Engineer: The target is a toxin of the RelE/ParE family, one half of a type II toxin-antitoxin system, from Bacteroidota; the chain may be a single domain of the full protein. Target sequence: MRYKLIIQPEVFEDIQQGIDWYNSRQKGLGKRFFNAVQHEYKTLRVNPGFQVRYDEVKCLPVKKFPYMIHYYINEESKTVVIMGVINTYLNPSIWEKRTGKIN

The binder is a nanobody of 120 residues, and it is the first incumbent. Starting binder sequence: QVQLQESGGGLVQPGGSLRLSCAASGSLGSMAKMGWYRQAPGKQREQVATIFEFGMIYYADSVKGRFTISRDNAKNTVYLQMNSLKPEDTAVYYCNARTSRGPFGGDRSWGQGTQVTVSS

The two are predicted to dock like this:
Amino acid sequence: MRYKLIIQPEVFEDIQQGIDWYNSRQKGLGKRFFNAVQHEYKTLRVNPGFQVRYDEVKCLPVKKFPYMIHYYINEESKTVVIMGVINTYLNPSIWEKRTGKIN
Amino acid sequence: QVQLQESGGGLVQPGGSLRLSCAASGSLGSMAKMGWYRQAPGKQREQVATIFEFGMIYYADSVKGRFTISRDNAKNTVYLQMNSLKPEDTAVYYCNARTSRGPFGGDRSWGQGTQVTVSS
Repeated sequence: MRYKLIIQPEVFEDIQQGIDWYNSRQKGLGKRFFNAVQHEYKTLRVNPGFQVRYDEVKCLPVKKFPYMIHYYINEESKTVVIMGVINTYLNPSIWEKRTGKIN
Repeated sequence: QVQLQESGGGLVQPGGSLRLSCAASGSLGSMAKMGWYRQAPGKQREQVATIFEFGMIYYADSVKGRFTISRDNAKNTVYLQMNSLKPEDTAVYYCNARTSRGPFGGDRSWGQGTQVTVSS
């Protein structure tokens, strides 16, 4: 069975900021970053893992980029909620602010 | 600097349609995002729809299924097709854009706004 993805509004800005960053480093790298994120979405639709606690936030690395996809699983609705696409080396406080606003 | 020119606002009956346009000019470079905000009298400005690179699109919940944002890259123009309009869609609609210059942004610009009024 496949999971439906729900992408929180903040995630669009996360991805666009990543695109801007990688394009500033090398022409075309922003698109490669975007494609890498989309590839990980395919994994989350098929096998996001299982969730021990309803409020447990999980992380999936974006291959070849220092980013993590933060998400949780609603097994009752078979839904994966994407909450962030965040650089691995950023201050955890960004994440703490978002977990206070779980929708 | 990016200059934005909005058009397409007006008076329309409930259930009607309007198409807003926003043409960008000036030092465009690569456009990171273009989109629409609106502000009704006595309310805060809210994001309505934004188109990012590679087909990423945000819609506010209040407009999903009724509004469609699109972009003509050749004309550097973003469109907002507004269908099934309701009185609560009455507002000044503002175009917003940002270029992809540097790691954390580029030029950001606002249009002057176009009035949309939905009334019998």

Both chains are numbered straight along the sequence, not by an antibody scheme. What does the site look like?

Analyst: It is a helical surface with two characters. Target residues F12, I15, I19 and F34 offer greasy contact, with P9 and W21 further out. Among them sit polar and charged groups: E13, Q16, D20, N23 and K31. The binder's CDR2 covers most of this. F52 lies against F12, E13 and Q16; E53 hydrogen-bonds Q16 through both backbone and side chain, though its charge sits near the like charge of D20; F54 reaches I19, G30, K31 and F34; M56 touches I15, Q16 and F34; Y58 meets P9. From CDR1, A32 rests on Q16 and K33 forms a salt bridge with E13. From CDR3, R98 pairs with D20, S100 hydrogen-bonds D20, and P103 sits against W21. All of this, outcomes included, comes from a structure prediction model, not from measurement, and real binding may differ.

Engineer: The first candidate carries S100T and G102P, both in CDR3. S100 hydrogen-bonds D20, while G102 only grazes D20 and S24. What happens?

Analyst: It comes out level with the incumbent in the prediction, so the incumbent stays. T100 still touches D20 but loses the hydrogen bond, P102 now rests on S24, and R98 gains a salt bridge with E13. Those gains and losses may roughly cancel.

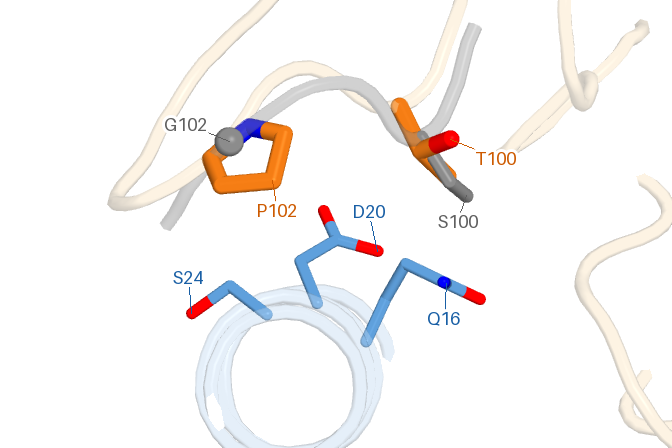
S100T and G102P beside target residues Q16, D20 and S24, with the old side chains in gray, the new ones in orange and the target in blue. Throughout, dashed lines are the polar contacts of just the one model drawn; some don't hold up in repeat predictions, and the text doesn't count them.

Engineer: Now F54M in CDR2 together with S100I in CDR3. F54 covers I19, G30, K31 and F34, and S100 has its hydrogen bond to D20.

Analyst: This candidate comes out behind in the prediction and is dropped. The model no longer places the binder with confidence, so there are no new contacts to read. One plausible reason is that isoleucine cannot hydrogen-bond D20, but the two changes aren't separated.

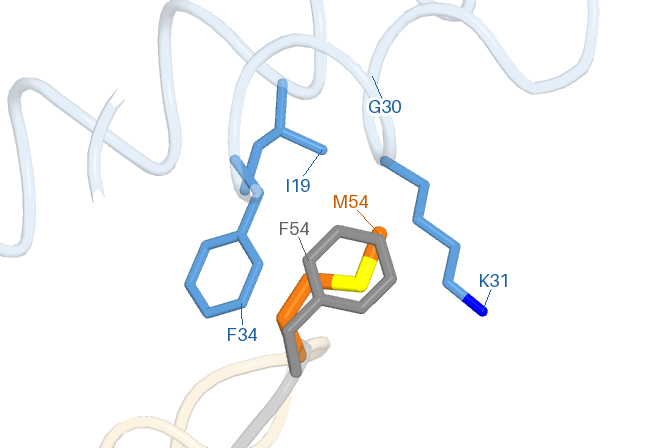
F54M in close-up, with target residues I19, G30, K31 and F34.

Engineer: Position 54 again, this time F54Y, paired with P103F in CDR3. The old F54 has the same four neighbors, and P103 sits against W21.

Analyst: Here the candidate comes out ahead, and it becomes the incumbent. Y54 keeps every contact of F54 and adds a hydrogen bond to N23; F103 still meets W21. Tyrosine probably suits a spot that is greasy with a polar edge, though P103F may share the credit.

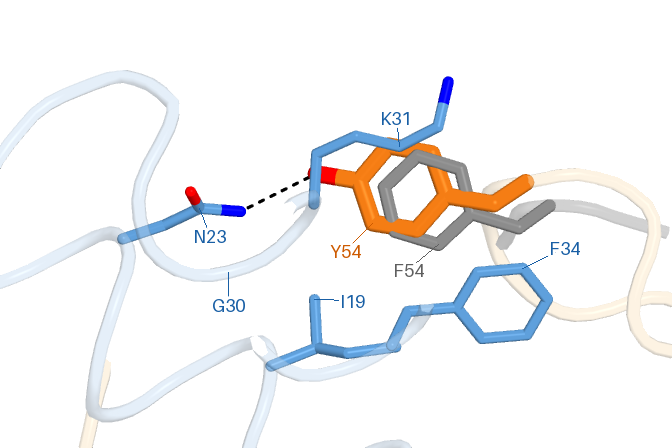
F54Y in close-up, with target residues I19, N23, G30, K31 and F34.

Engineer: Next, A32I in CDR1 with Y54D in CDR2. A32 rests on Q16. Y54 has its contacts with I19, G30, K31 and F34, plus the hydrogen bond to N23.

Analyst: Far behind, in the prediction, so the incumbent is unchanged. The model finds no binding pose it trusts. A short, charged aspartate likely cannot replace an aromatic ring against I19 and F34, but A32I could also contribute.

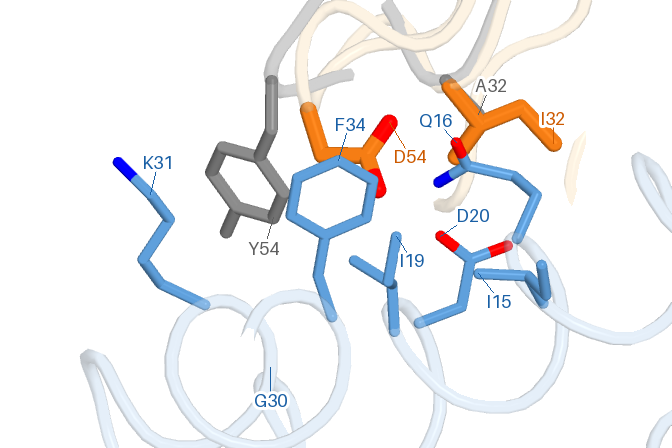
Y54D and A32I laid onto the earlier design's pose, with target residues including Q16, I19, K31 and F34.

Engineer: What about Y58K in CDR2 and F104S in CDR3? In the incumbent, Y58 lies against P9 and F12, and F104 against Q17.

Analyst: The pair falls far behind in the prediction and isn't kept. Again the predicted pose is too uncertain to give contacts. Both changes remove an aromatic ring from the interface, which may be the common problem; how the loss divides between them is unknown.

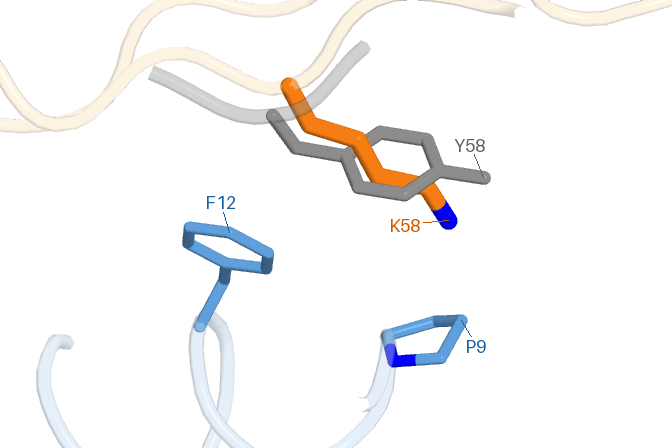
Y58K in close-up, with target residues P9 and F12.

Engineer: Then K33R in CDR1 and E53L in CDR2. K33 has the salt bridge with E13. E53 makes backbone and side-chain hydrogen bonds to Q16 and lies against it, with D20's like charge nearby.

Analyst: Removing that like charge doesn't rescue this one: it comes out far behind, and the incumbent holds. R33 keeps the salt bridge and also lies along E13. L53 keeps the backbone hydrogen bond and its contact with Q16, but not the side-chain hydrogen bond. Elsewhere, A32 loses Q16 and R98 loses its salt bridge with D20. Leucine's inability to hydrogen-bond Q16 is a likely factor, though the changes were made together.

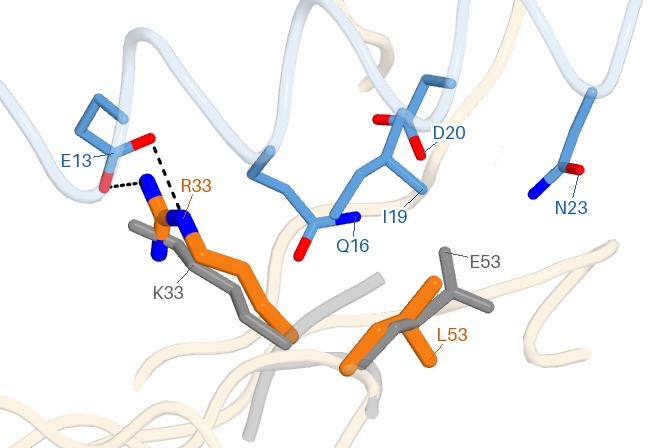
E53L and K33R in close-up, with target residues E13, Q16, I19, D20 and N23.

Engineer: Y58L comes alone. The tyrosine touches P9 and F12. Does a greasy side chain without a ring do the job?

Analyst: Not in the prediction, where it comes out far behind and is set aside. L58 still reaches P9 and F12, yet M56 loses Q16 and R98 loses its salt bridge with D20. With no partner change, the drop belongs to Y58L. Tyrosine's broad aromatic face may hold this edge better than leucine does.

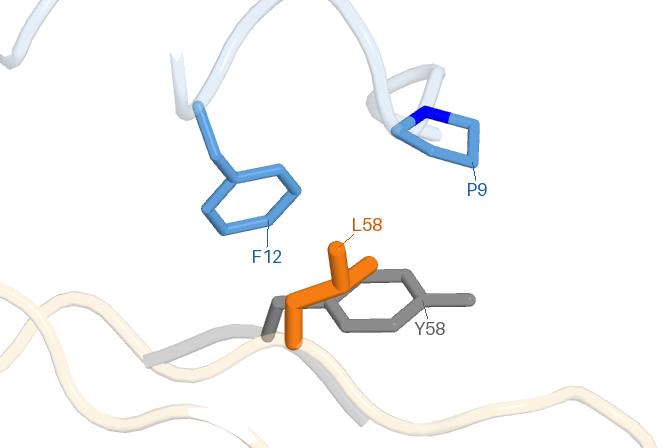
Y58L in close-up, with target residues P9 and F12.

Engineer: Two neighbors in CDR2 now, E53Q and Y54N. E53 has its two kinds of hydrogen bond to Q16; Y54 has its greasy contacts and the hydrogen bond to N23.

Analyst: The prediction puts this candidate far behind, and the incumbent remains. No trustworthy pose emerges. Asparagine is small and polar, so it probably gives up the aromatic contact with I19 and F34; what glutamine does at 53 can't be told from this pair.

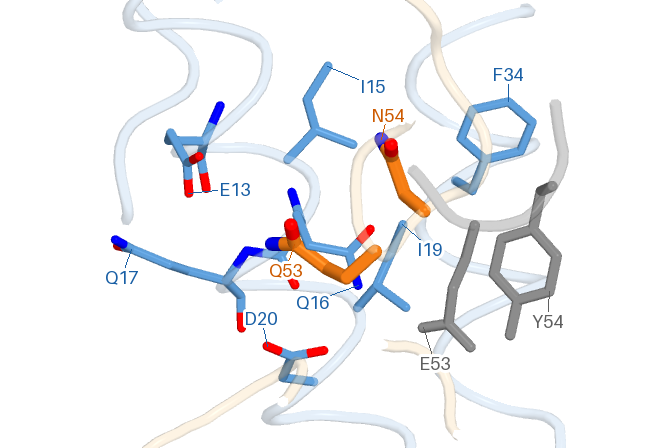
Y54N and E53Q laid onto the earlier design's pose, with target residues including Q16, I19, D20 and F34.

Engineer: I57F in CDR2 and S100N in CDR3. I57 has only a marginal contact with F12, while S100 hydrogen-bonds D20.

Analyst: Behind, says the prediction, and it isn't adopted. F57 is as marginal as I57 was. N100 merely brushes D20 and N23, without the hydrogen bond. That lost bond is the most visible difference, though I57F can't be cleared.

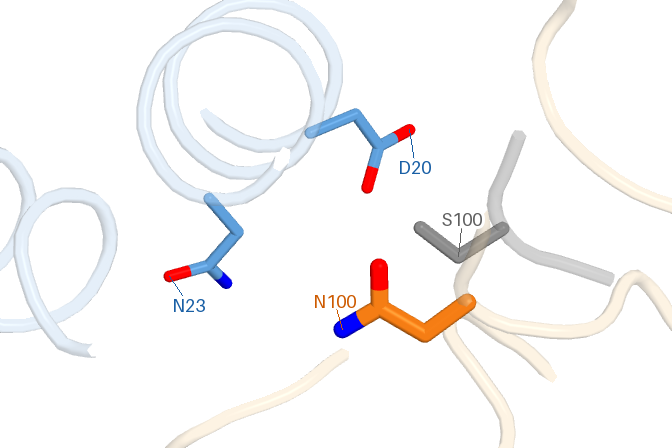
S100N in close-up, with target residues D20 and N23.

Engineer: M31L in CDR1 and G106P in CDR3 are both away from the interface: neither old residue has a steady contact with the target.

Analyst: Even so, the candidate comes out behind in the prediction, and the incumbent stands. The new residues don't touch the target either, so the contacts don't explain the result.

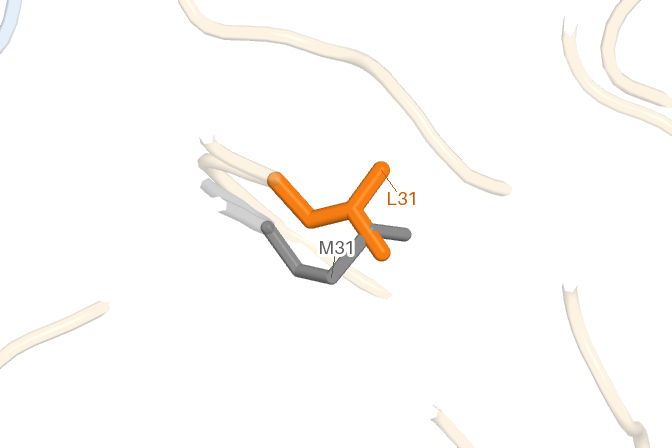
M31L in close-up, with no target residue near enough to be drawn.

Engineer: Back to position 53, with E53S beside G55D. E53 still has its hydrogen bonds to Q16 and its awkward closeness to D20; G55 has no steady contact.

Analyst: This candidate comes out ahead in the prediction and takes over as the incumbent. S53 keeps both the backbone and the side-chain hydrogen bonds to Q16, and now rests on I19. D55 makes no steady contact. Serine may help by keeping the hydrogen bonds without placing a negative charge near D20, but G55D's share is unknown.

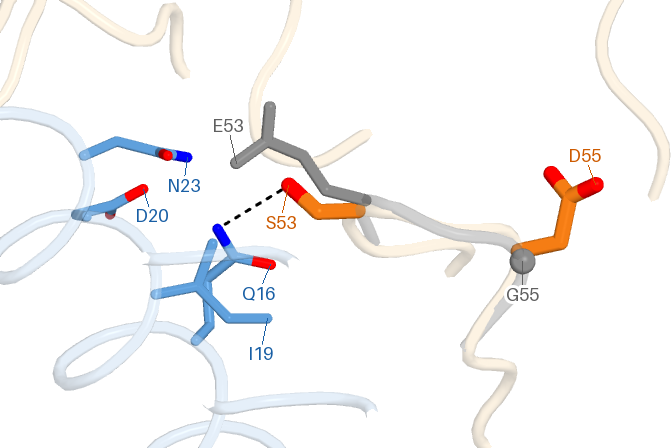
E53S and G55D in close-up, with target residues Q16, I19, D20 and N23.

Engineer: S53G strips that side chain away. S53 has the two hydrogen bonds to Q16 and the contact with I19.

Analyst: In the prediction it drops far behind, so S53 stays. The model loses confidence in the pose altogether. Glycine has no side chain to hydrogen-bond Q16 or touch I19, and since this is a single change, the loss is its own.

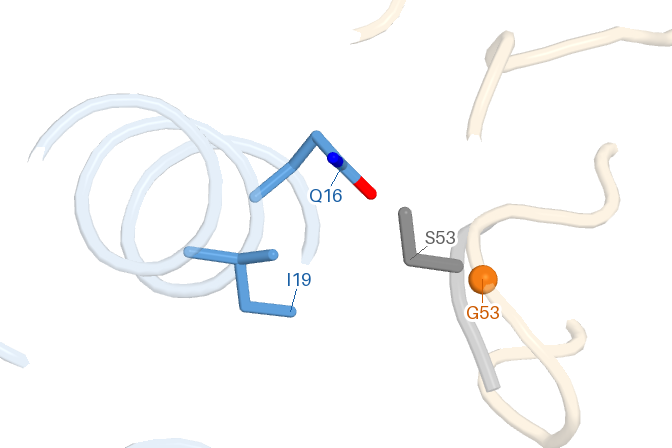
S53G laid onto the earlier design's pose, with target residues Q16 and I19.

Engineer: F52L, also alone. F52 lies against F12, E13 and Q16.

Analyst: It comes out behind, and the incumbent keeps its phenylalanine. L52 still meets F12 and Q16 but not E13, and R98 loses its salt bridge with D20. The smaller, non-aromatic side chain probably covers this patch less fully.

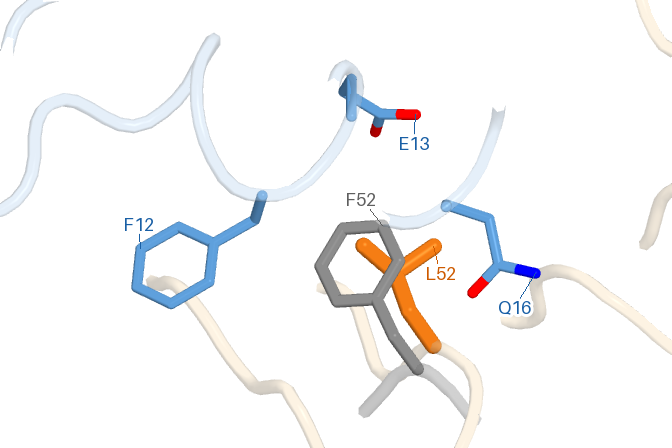
F52L in close-up, with target residues F12, E13 and Q16.

Engineer: F103Y adds just a hydroxyl. In the current incumbent, F103 has slipped to a faint contact with S24.

Analyst: That small change comes out ahead in the prediction, and the candidate becomes the incumbent. Y103 lies against W21, a contact F103 lacks in this pose. Tyrosine's mix of aromatic and polar character may suit this exposed edge.

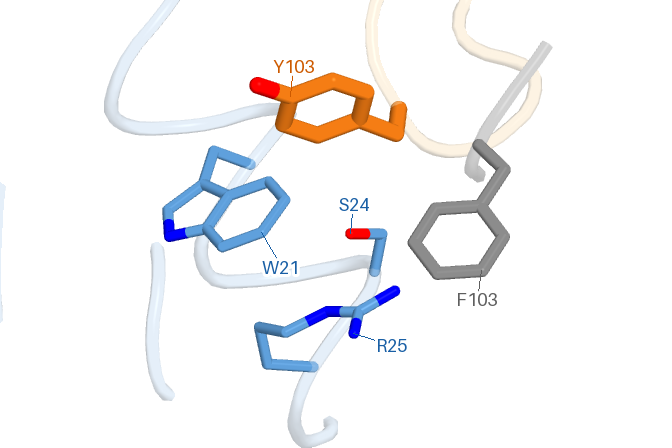
F103Y in close-up, with target residues W21, S24 and R25.

Engineer: M34I in CDR1 concerns a residue with no steady target contact.

Analyst: The prediction shows no real difference, so the incumbent stays as it is. I34 makes no steady contact either, which fits a swap of one greasy residue for another away from the target.

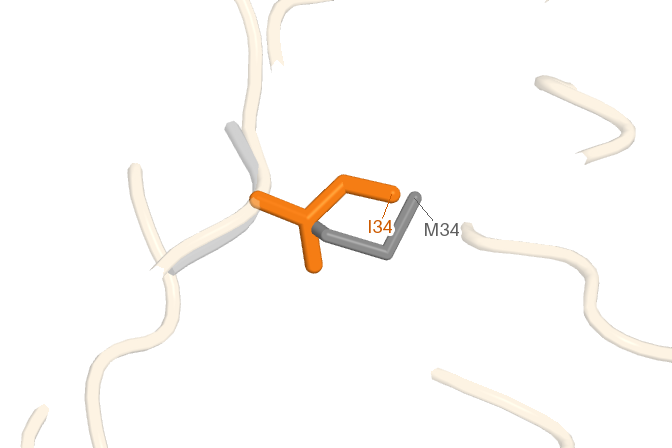
M34I in close-up, with no target residue near enough to be drawn.

Engineer: R101S in CDR3 removes a positive charge. R101 also lacks a steady contact.

Analyst: Level again, and not carried forward. S101 has no steady contact, so this charge appears to matter little to the predicted interface.

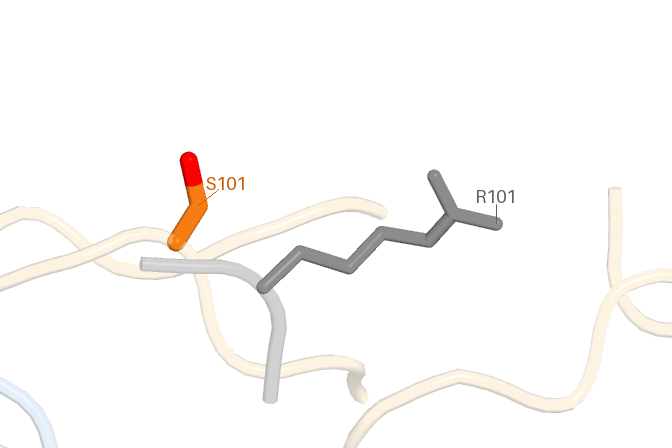
R101S in close-up, with no target residue near enough to be drawn.

Engineer: Y103R, then. The tyrosine lies against W21.

Analyst: The candidate draws even with the incumbent in the prediction, and Y103 is retained. R103 has no steady contact with the target, so the W21 contact is evidently not essential to the predicted outcome.

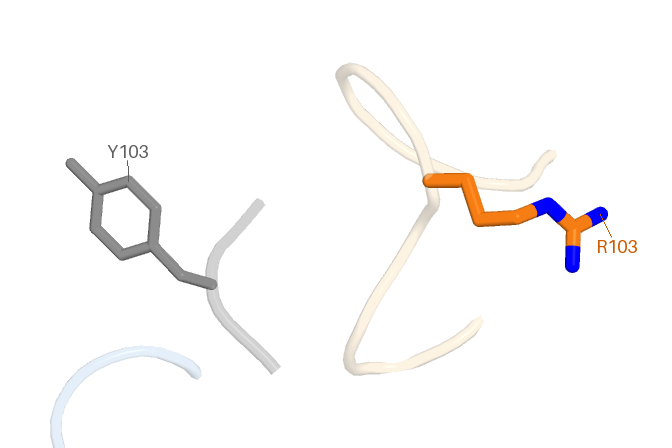
Y103R with the old binder laid onto the new pose, and no target residue near enough to be drawn.

Engineer: The same Y103R with G105P added. Y103 has W21; G105 has no steady contact.

Analyst: Neither ahead nor behind, so nothing changes. This time R103 does lie against W21, while P105 touches nothing steadily. Arginine seems tolerated here with or without that contact.

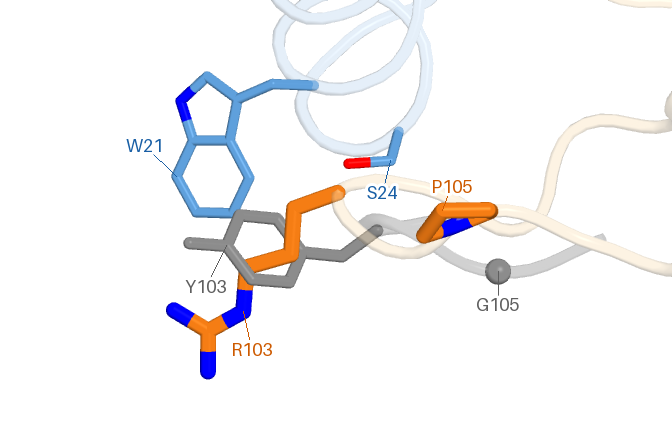
Y103R and G105P in close-up, with target residues W21 and S24.

Engineer: M56F in CDR2. M56 sits among F12, I15 and F34.

Analyst: It comes out far behind in the prediction, and methionine stays. F56 keeps all three contacts and adds I19, so the listed contacts don't explain the drop. Perhaps the rigid ring fits less well than flexible methionine.

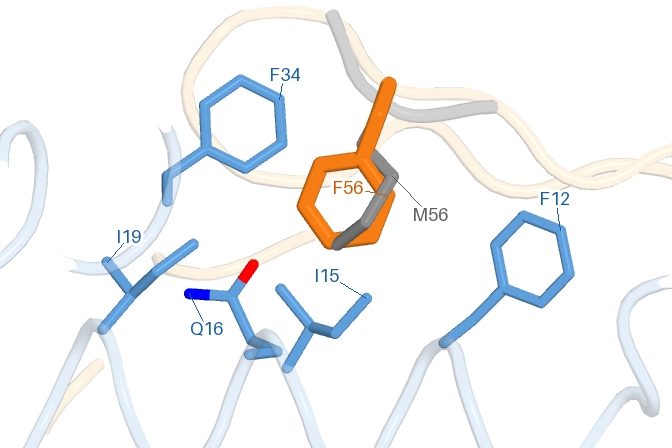
M56F in close-up, with target residues F12, I15, Q16, I19 and F34.

Engineer: Which design is the overall best?

Analyst: The incumbent from F103Y, which differs from the start by E53S, F54Y, G55D and P103Y. It comes out far ahead of the starting design in the prediction, with a confident predicted interface. In it, Y54 also hydrogen-bonds the backbone of K31, and R98 pairs with both E13 and D20. Final binder sequence: QVQLQESGGGLVQPGGSLRLSCAASGSLGSMAKMGWYRQAPGKQREQVATIFSYDMIYYADSVKGRFTISRDNAKNTVYLQMNSLKPEDTAVYYCNARTSRGYFGGDRSWGQGTQVTVSS

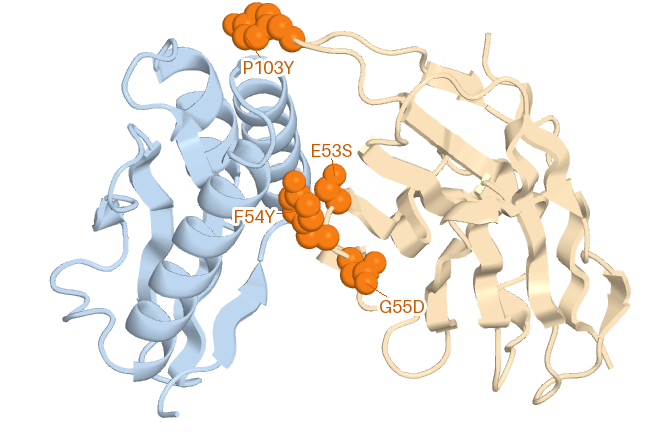
The whole final complex, with the target in pale blue, the binder in pale orange and the side chains that differ from the start as orange spheres.

Engineer: So what does this target want from a binder?

Analyst: The predictions favor a CDR2 that is mostly greasy and aromatic, with polar groups at particular points. Position 52 favors phenylalanine over leucine, against F12, E13 and Q16. Position 58 favors tyrosine by P9 and F12: leucine alone falls far behind, as does lysine in a paired change. Position 56 favors methionine among F12, I15 and F34, and a bigger ring there is no improvement.

Position 54 appears to want a tyrosine, which covers I19 and F34 and hydrogen-bonds N23. Methionine, aspartate and asparagine all fare worse there, though every change at 54 had a partner. Position 53 favors a small side chain that can hydrogen-bond Q16. Serine does well, alongside G55D, while glycine alone is far behind; leucine and glutamine also fail, but in company.

Around the acidic residues E13 and D20, the favored partners are positive or hydrogen-bonding: K33, R98 and S100. Threonine at 100 holds level in its pair, while the candidates with isoleucine or asparagine fall behind. At 103, tyrosine beats phenylalanine, but arginine does equally well, so that position is more forgiving.

What the predictions advise against is trimming the aromatic residues at 52 and 58, removing the side chain at 53, or placing a small polar or acidic residue at 54. Nor is distance from the target a guarantee of safety: M31L with G106P touches nothing and still comes out behind.